Researcher: We start from an 85-residue minibinder against a nuclear transport factor 2 family protein from Propionibacteriales.

Target: MEAAVNKQAAINGYAAFSAMDPEAAMKDISDSILWVVGGNNLLTGEYVGKQAVGDLWMKIVEKGFKTTPREFIAEGDKVVVLCDTELDGELGQTADVLSYDAEGKLVRFDTFGDEAVLDRVFPI

Starting design: SPPRSRDRSPAELFEEAVEGLGREALEELVAAIPPDDDEAFDAAFKEFQKRLLSTGRFSWLDLAVVADDLRAEFERLWEERKAAA

Backbone model:
């Protein structure tokens, strides 16, 4: 959808996730969501659909995952979110790339910068 | 191991949350809300959702699917306790 609309959806989604508000966190996510986890760890792979994404969220929250967005940069169908993170007590930073469809639903999520921490916290 | 969350219907999810695993938390949290304090209600409801998540038996999607029904039940019990006081 419009970049400004996509940006607001991203802002709302991160706030809802941080507040542990499942309804609000899932509101703007597509049924066809593709959530991509990089690295070489137990979570590495593709998560298709809201059920798989919700299951992933449970696993990272169980390890103390927190993310604080510092900046939202929207252009076209994408929003880039620069985040300060915590996982298993370790502080880090990510760049998350969110792709939205014409209905304003999140259809793809990629995160960068967290691979080493994920590899350590979820070792094969 | 527990049944996978995606195999439960919305009605089954609701029942497990309010009559099963979440019942104790529901009763405790509602009892602690002062009458006519909407901010305390919202905070207590969010805490209820957090507790359901922490059981490991409800995914984020599970709770998103039943959120409106859970909130309505939470409010119904809060109104009942105010009327009984």
């Amino acid at each position: 959808m419009e970049a400004a609309v996509n940006k607001q959806a991203a802002i709302n989604g991160y706030a809802a996730f941080s507040a542990m508000d499942p309804e609000a966190a899932m509101k703007d996510i597509s049924d066809s969501i593709l959530w991509v986890v990089g690295g070489n760890n137990l979570l590495t792979g593709e998560y298709v659909g809201k059920q798989a994404v919700g299951d992933l969220w449970m696993k990272i929250v169980e390890k103390g995952f927190k993310t604080t967005p510092r900046e939202f940069i929207a252009e076209g169908d994408k929003v880039v979110v620069l985040c300060d993170t915590e996982l298993d007590g370790e502080l880090g930073q990510t760049a998350d790339v969110l792709s939205y469809d014409a209905e304003g639903k999140l259809v793809r999520f990629d995160t960068f910068g967290d691979e080493a921490v994920l590899d350590r916290v979820f070792p094969i | 191991s527990p049944p996978r969350s995606r195999d439960r219907s919305p009605a089954e999810l609701f029942e497990e949350a309010v009559e099963g695993l979440g019942r104790e938390a529901l009763e405790e949290l509602v009892a602690a809300i002062p009458p006519d304090d909407d901010e305390a209600f919202d905070a207590a409801f969010k805490e209820f959702q957090k507790r359901l998540l922490s059981t490991g038996r409800f995914s984020w999607l599970d709770l998103a699917v039943v959120a409106d029904d859970l909130r309505a039940e939470f409010e119904r019990l809060w109104e009942e306790r105010k009327a009984a006081a």

How does it sit?

Modeller: Every structure and outcome here is a computed prediction, not a measurement. The binder's helices 2 and 3 meet a target surface made of helices and the M20–D21 loop. Binder W60 lies at the centre, against target F17, M20, P22, A25, G54 and W57. Binder Q49, L63 and A64 surround target P22, while binder K50 and L53 cover target M20. At one edge, binder S59 hydrogen-bonds to target Q51. At another, target E23 forms a salt bridge with binder R71 but also lies near the like charge of binder D68.

Researcher: What does W60F do?

Modeller: The modelled interface improves, and this variant becomes the incumbent. Phenylalanine keeps target F17, M20, P22, A25 and W57, gives up G54, and adds D21 and M26. Binder S59 loses its hydrogen bond to target Q51. The smaller ring probably fits this largely hydrophobic patch well enough to outweigh that loss.

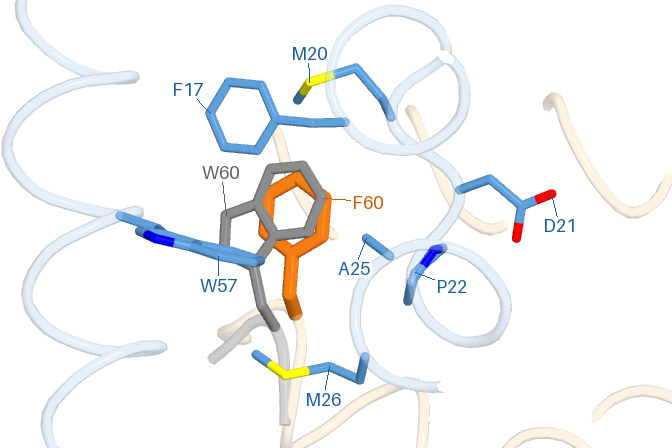
W60F, with the old side chain gray, the new one orange, and target F17, M20, D21, P22, A25, M26 and W57 blue. Here and below, any dashes link polar atoms that lie close in one sampled model; the text follows the consensus of the predictions, so the two can differ.

Researcher: And L53M/F60K/L63V/A64F?

Modeller: It is predicted to impair binding severely. No reliable pose emerges. The original residues all supplied nonpolar packing around target M20, P22 or M26. Putting a charged lysine there is a plausible problem, but this variant cannot separate the mutations.

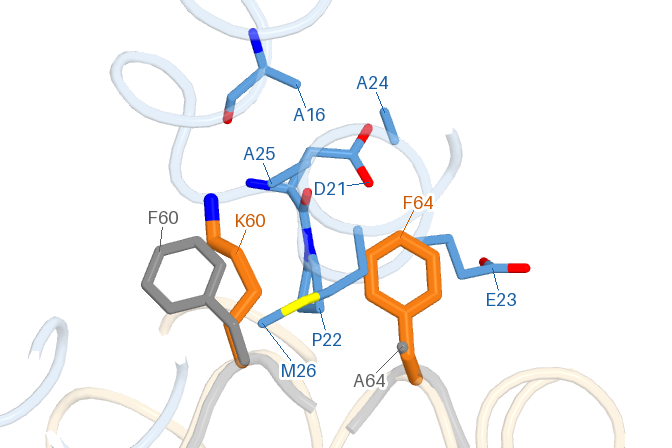
F60K and A64F, overlaid on the earlier pose near target D21, P22, E23 and M26.

Researcher: What about L53F, in helix 2?

Modeller: The modelled interface deteriorates sharply. Leucine rests on target M20, and phenylalanine keeps that contact while also reaching target M58 and V61. The contacts do not explain the loss, though they show that touching more of the target need not help.

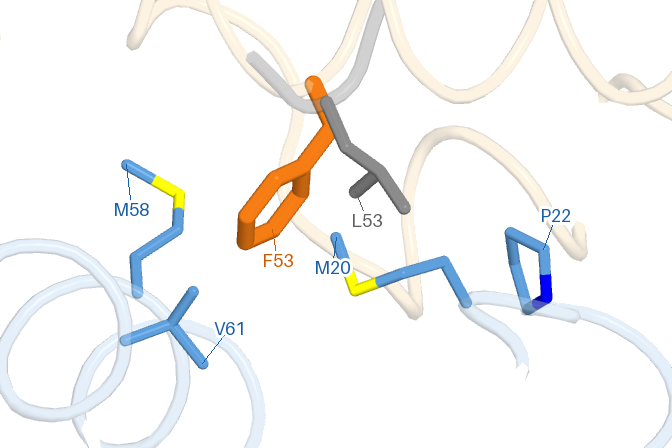
L53F beside target M20, P22, M58 and V61.

Researcher: How does A64D fare?

Modeller: It is predicted to improve binding, making W60F/A64D the incumbent. This helix 3 alanine touched target P22 and M26. Aspartate keeps M26 and sits near target E23, where like charges would ordinarily repel. However, binder Q49 gains a hydrogen bond to that glutamate, so the benefit may be indirect.

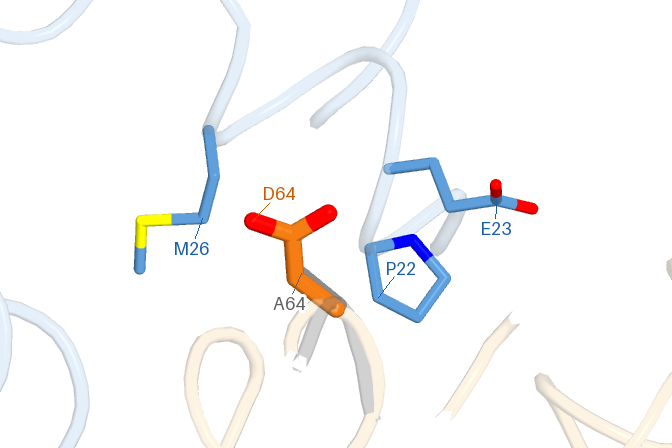
A64D with target P22, E23 and M26.

Researcher: What happens with A67P?

Modeller: The modelled interface deteriorates badly. Alanine lay against target E23, and the variant cannot be placed with confidence. Proline lacks a backbone amide hydrogen and probably distorts helix 3 where it faces the target.

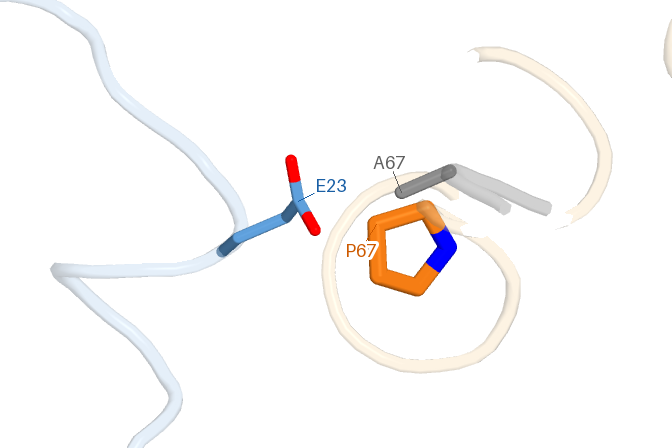
A67P, superimposed on the earlier pose beside target E23.

Researcher: And E79R, further along that helix?

Modeller: Predicted binding is essentially unchanged, so the incumbent stays. Neither side chain makes lasting contact with the target, which may be why reversing the charge matters so little.

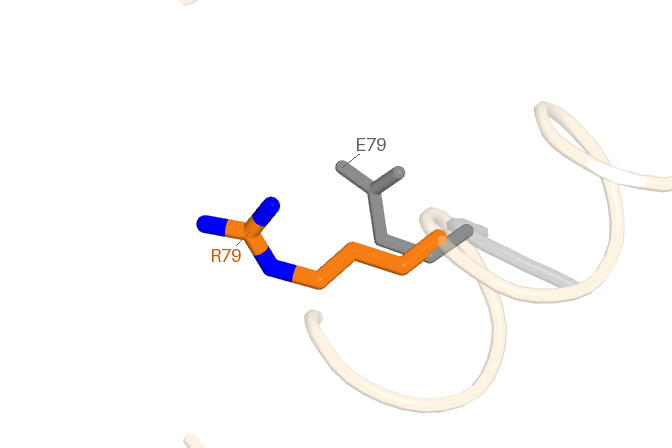
E79R, with no target residue near enough to draw.

Researcher: What of F45Y/F58L/F60A/D64L?

Modeller: Together they are predicted to impair binding greatly, leaving no dependable pose. Binder F45 and F58 only grazed target E23 and M58, respectively, and binder D64 touched target M26. Removing the central F60 ring probably leaves a gap, though its share of the damage is not isolated.

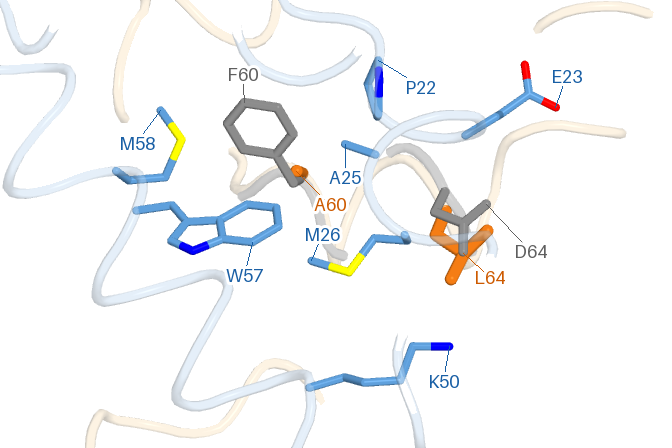
F60A and D64L on the earlier pose, with target residues including P22, E23, M26 and W57.

Researcher: How about S5A?

Modeller: The modelled interface holds about level, and the mutation is not kept. This loop serine brushes target Q51 and D55, whereas alanine has no persistent contact. Those light touches seem dispensable.

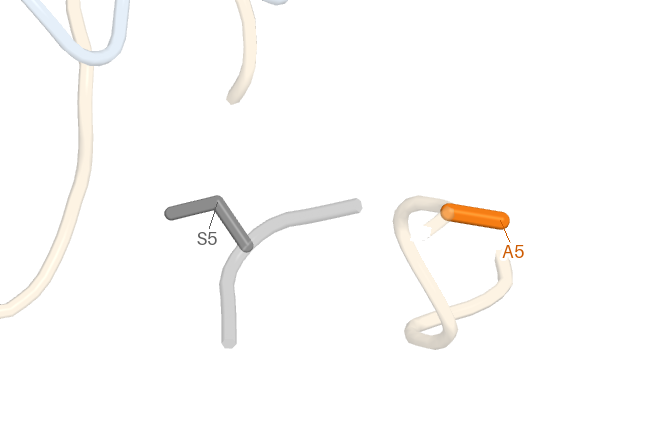
S5A, with the old binder overlaid on the new pose and no target residue close enough to show.

Researcher: What does F60K do alone?

Modeller: It is predicted to impair binding drastically. The ring's packing against target F17, M20, P22 and W57 gives way to an uncertain pose. Lysine offers no flat aromatic face, and burying its charge there is likely to be costly.

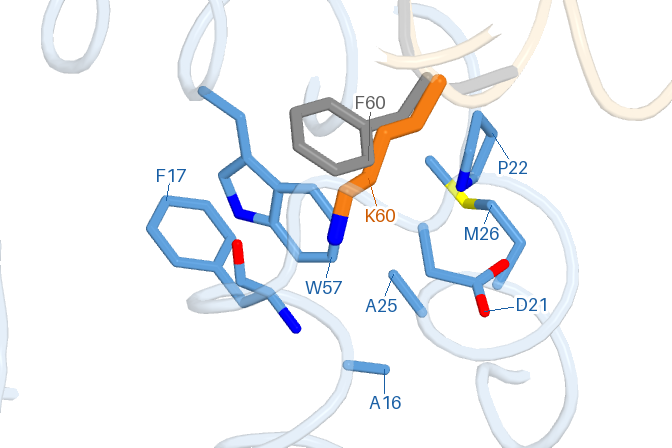
F60K, laid over the earlier pose among target residues including F17, P22, M26 and W57.

Researcher: And F45M/L53F/D62Q/L63F?

Modeller: Here the modelled interface deteriorates steeply, with no trustworthy placement. Binder F45 and D62 made only glancing contacts, but L53 covered target M20 and P22, and binder L63 also met that proline. Larger rings may crowd this area. L53F was already harmful alone, so the other mutations cannot be judged.

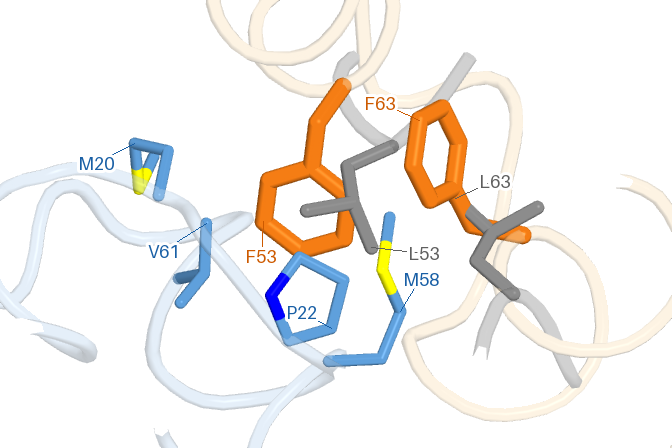
L53F and L63F with target M20, P22, M58 and V61.

Researcher: What about S5P?

Modeller: Predicted binding hardly moves, and the incumbent stands. As with alanine, the faint contacts with target Q51 and D55 disappear. This peripheral loop apparently accommodates proline more readily than position 67 in helix 3.

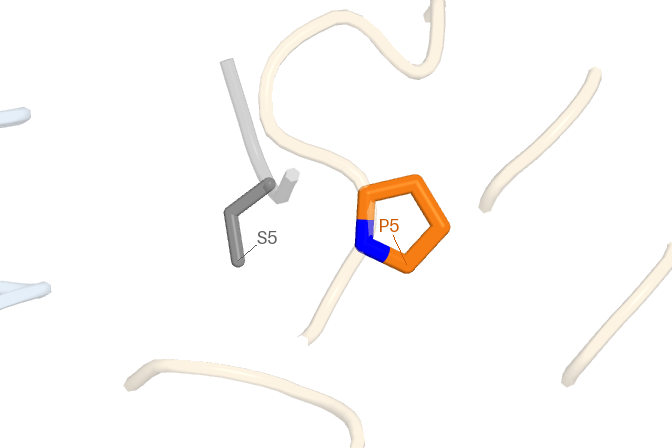
S5P, with the old binder superimposed on the new pose and no target residue within drawing range.

Researcher: How does S59K/F60I/L61A/A67N come out?

Modeller: It is predicted to impair binding heavily, and its position on the target is unresolved. Besides replacing the central ring, it alters binder S59, which lay on target G54 and M58, binder L61, on target K50 and Q51, and binder A67, on target E23. Lost packing is a likely cause, but no single mutation can be blamed.

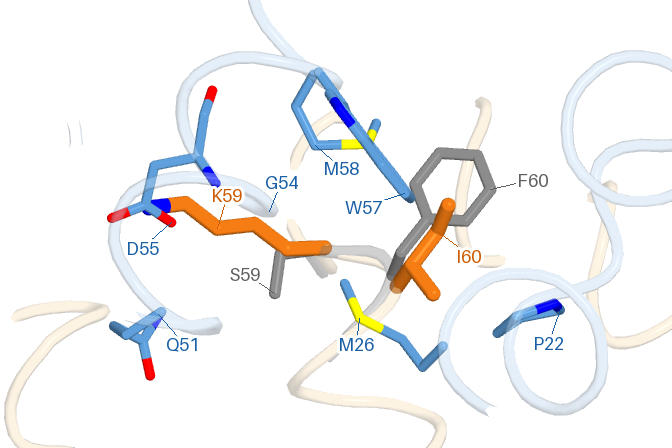
F60I and S59K on the earlier pose, near target residues including P22, G54, W57 and M58.

Researcher: And R6H?

Modeller: The modelled interface is much the same, so arginine stays. Both loop residues rest against target Q51, suggesting that this contact does not need arginine's full positive charge.

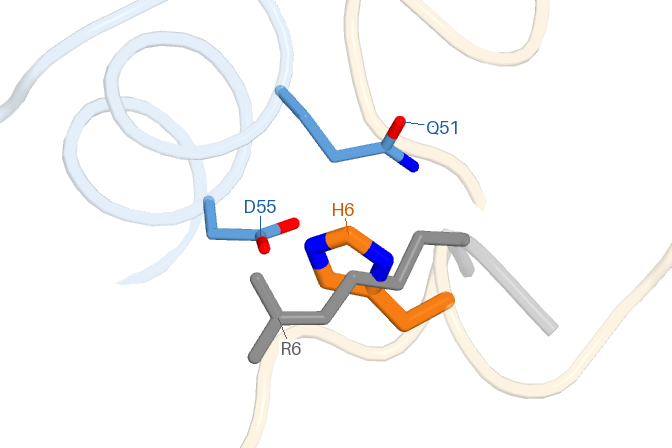
R6H beside target Q51 and D55.

Researcher: What does Q49V do?

Modeller: The modelled interface deteriorates severely. Glutamine reached from helix 2 to touch target P22 and hydrogen-bond to target E23, while the variant finds no convincing pose. Valine's short side chain cannot make that bond and is less favorable in helices, and either could contribute.

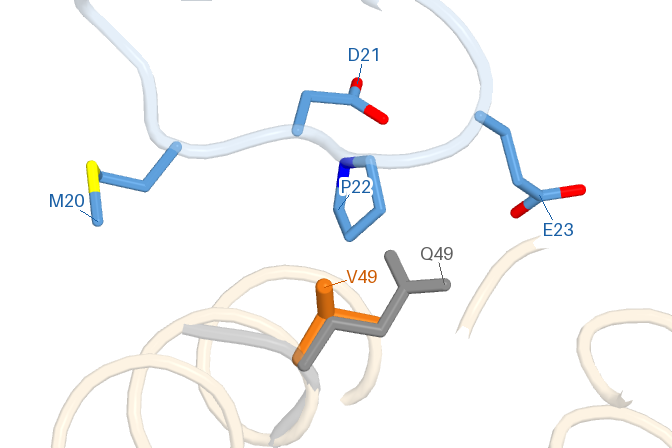
Q49V, overlaid on the earlier pose with target M20, D21, P22 and E23.

Researcher: What about Q49N/D64F/A67G/E80R?

Modeller: That set is predicted to impair binding sharply, with no reliable arrangement. Binder E80 had no stable target contact, but the other positions lined target P22, E23 and M26. Asparagine may be too short for glutamine's hydrogen bond, and glycine may loosen helix 3, though neither effect is isolated.

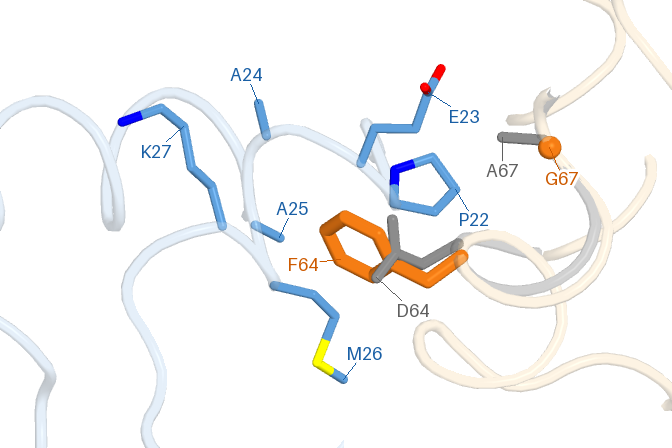
D64F and A67G on the earlier pose, alongside target P22 through K27.

Researcher: And R6M/F60L/D64Y/R71W?

Modeller: The modelled interface deteriorates greatly, and the pose becomes uncertain. The replaced residues touched target Q51, the hydrophobic centre, M26 and E23. Tryptophan cannot reproduce binder R71's salt bridge to target E23, but that is only one possible cause.

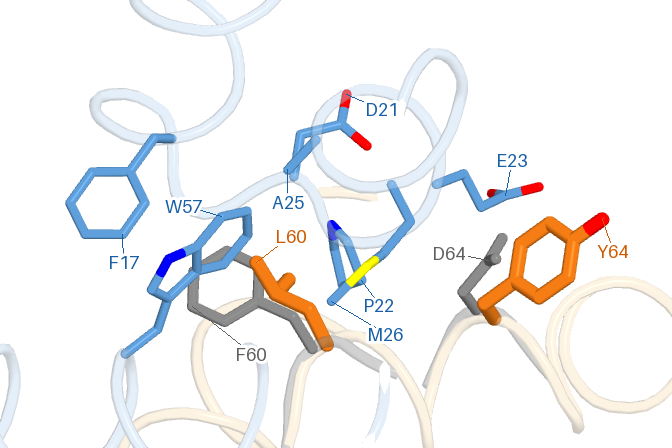
F60L and D64Y, superimposed on the earlier pose near target F17, E23, M26 and W57.

Researcher: How does F60L fare by itself?

Modeller: It is predicted to impair binding severely. With the ring gone from between target F17, P22 and W57, no credible pose remains. Since tryptophan and phenylalanine both sit here while leucine and lysine do not, the site appears to need aromatic shape as well as hydrophobicity.

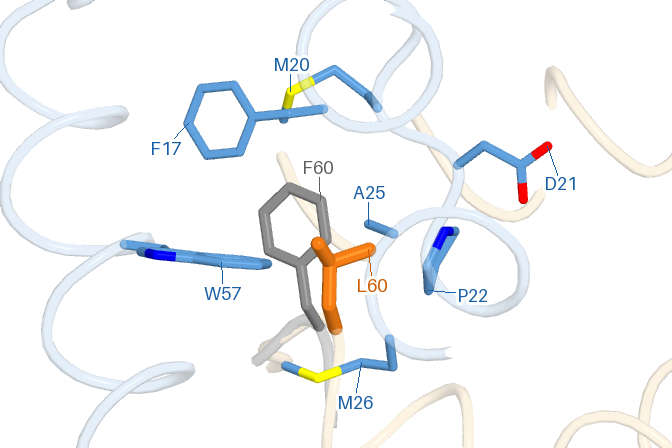
F60L on the earlier pose, with target residues including F17, M20, P22 and W57.

Researcher: What happens with S5Y/K50E/F60I/D62P?

Modeller: The modelled interface deteriorates badly, without a dependable placement. Binder S5 and D62 only skimmed the target around Q51, while binder K50 lay on target M20. Losing the central ring, putting proline in helix 3 and adding negative charge near the target's D21 loop could each contribute.

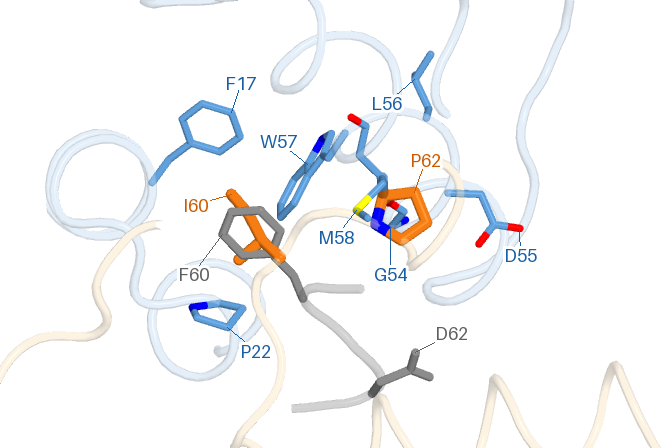
F60I and D62P with target residues including F17, P22, G54, W57 and M58.

Researcher: And A44G/K50R/L61Y/R81Y?

Modeller: This variant is predicted to improve binding and becomes the incumbent. Binder R50 keeps lysine's contact with target M20, and binder Y61 keeps leucine's contacts with target K50 and Q51. Binder positions 44 and 81 have no steady contact before or after, and F60 loses target M26. Tyrosine's broad face and hydroxyl may suit that polar edge, but the contacts do not reveal which mutation helps.

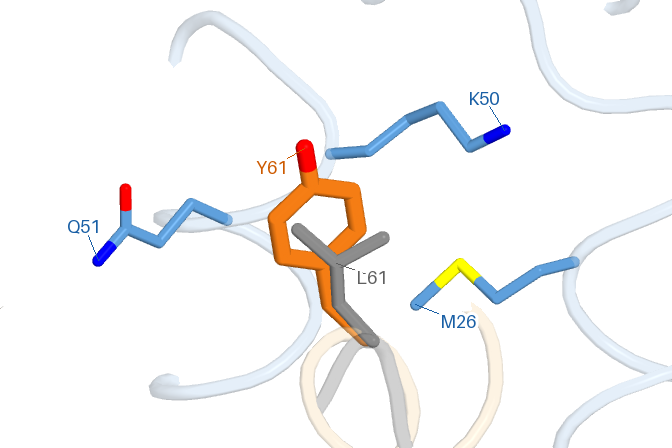
L61Y beside target M26, K50 and Q51.

Researcher: Which design is best overall?

Modeller: The one carrying A44G/K50R/W60F/L61Y/A64D/R81Y. Its modelled interface is confident and greatly improved over the start.

Final design: SPPRSRDRSPAELFEEAVEGLGREALEELVAAIPPDDDEAFDAGFKEFQRRLLSTGRFSFYDLDVVADDLRAEFERLWEEYKAAA

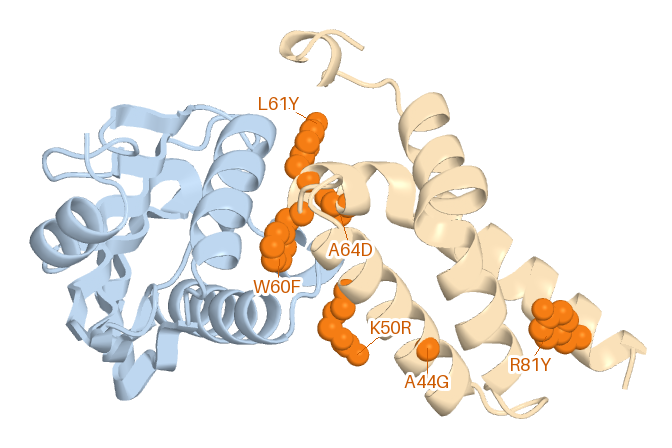
The whole final complex, with the target pale blue, the binder pale orange and side chains that differ from the start as orange spheres.

Researcher: What does this target want from a binder?

Modeller: The predictions favor an aromatic ring at binder position 60, preferably phenylalanine, against target F17, M20, P22, A25 and W57. In helix 2, they favor glutamine at 49, reaching target E23, and leucine at 53, over target M20 and P22. Aspartate is preferred to alanine at 64, beside target M26, despite the nearby negative charge.

The best design also places binder L63 on target P22 and has salt bridges from binder K46 to target D21 and from binder R71 to target E23, although none is tested alone. Binder R50 and Y61 are supported only as part of a group.

The predictions argue against leucine or lysine at 60, phenylalanine at 53, valine at 49 and proline at 67. The single mutations at peripheral positions 5, 6 and 79 make little difference, so the priority is the aromatic anchor and the helical residues around target M20 to E23.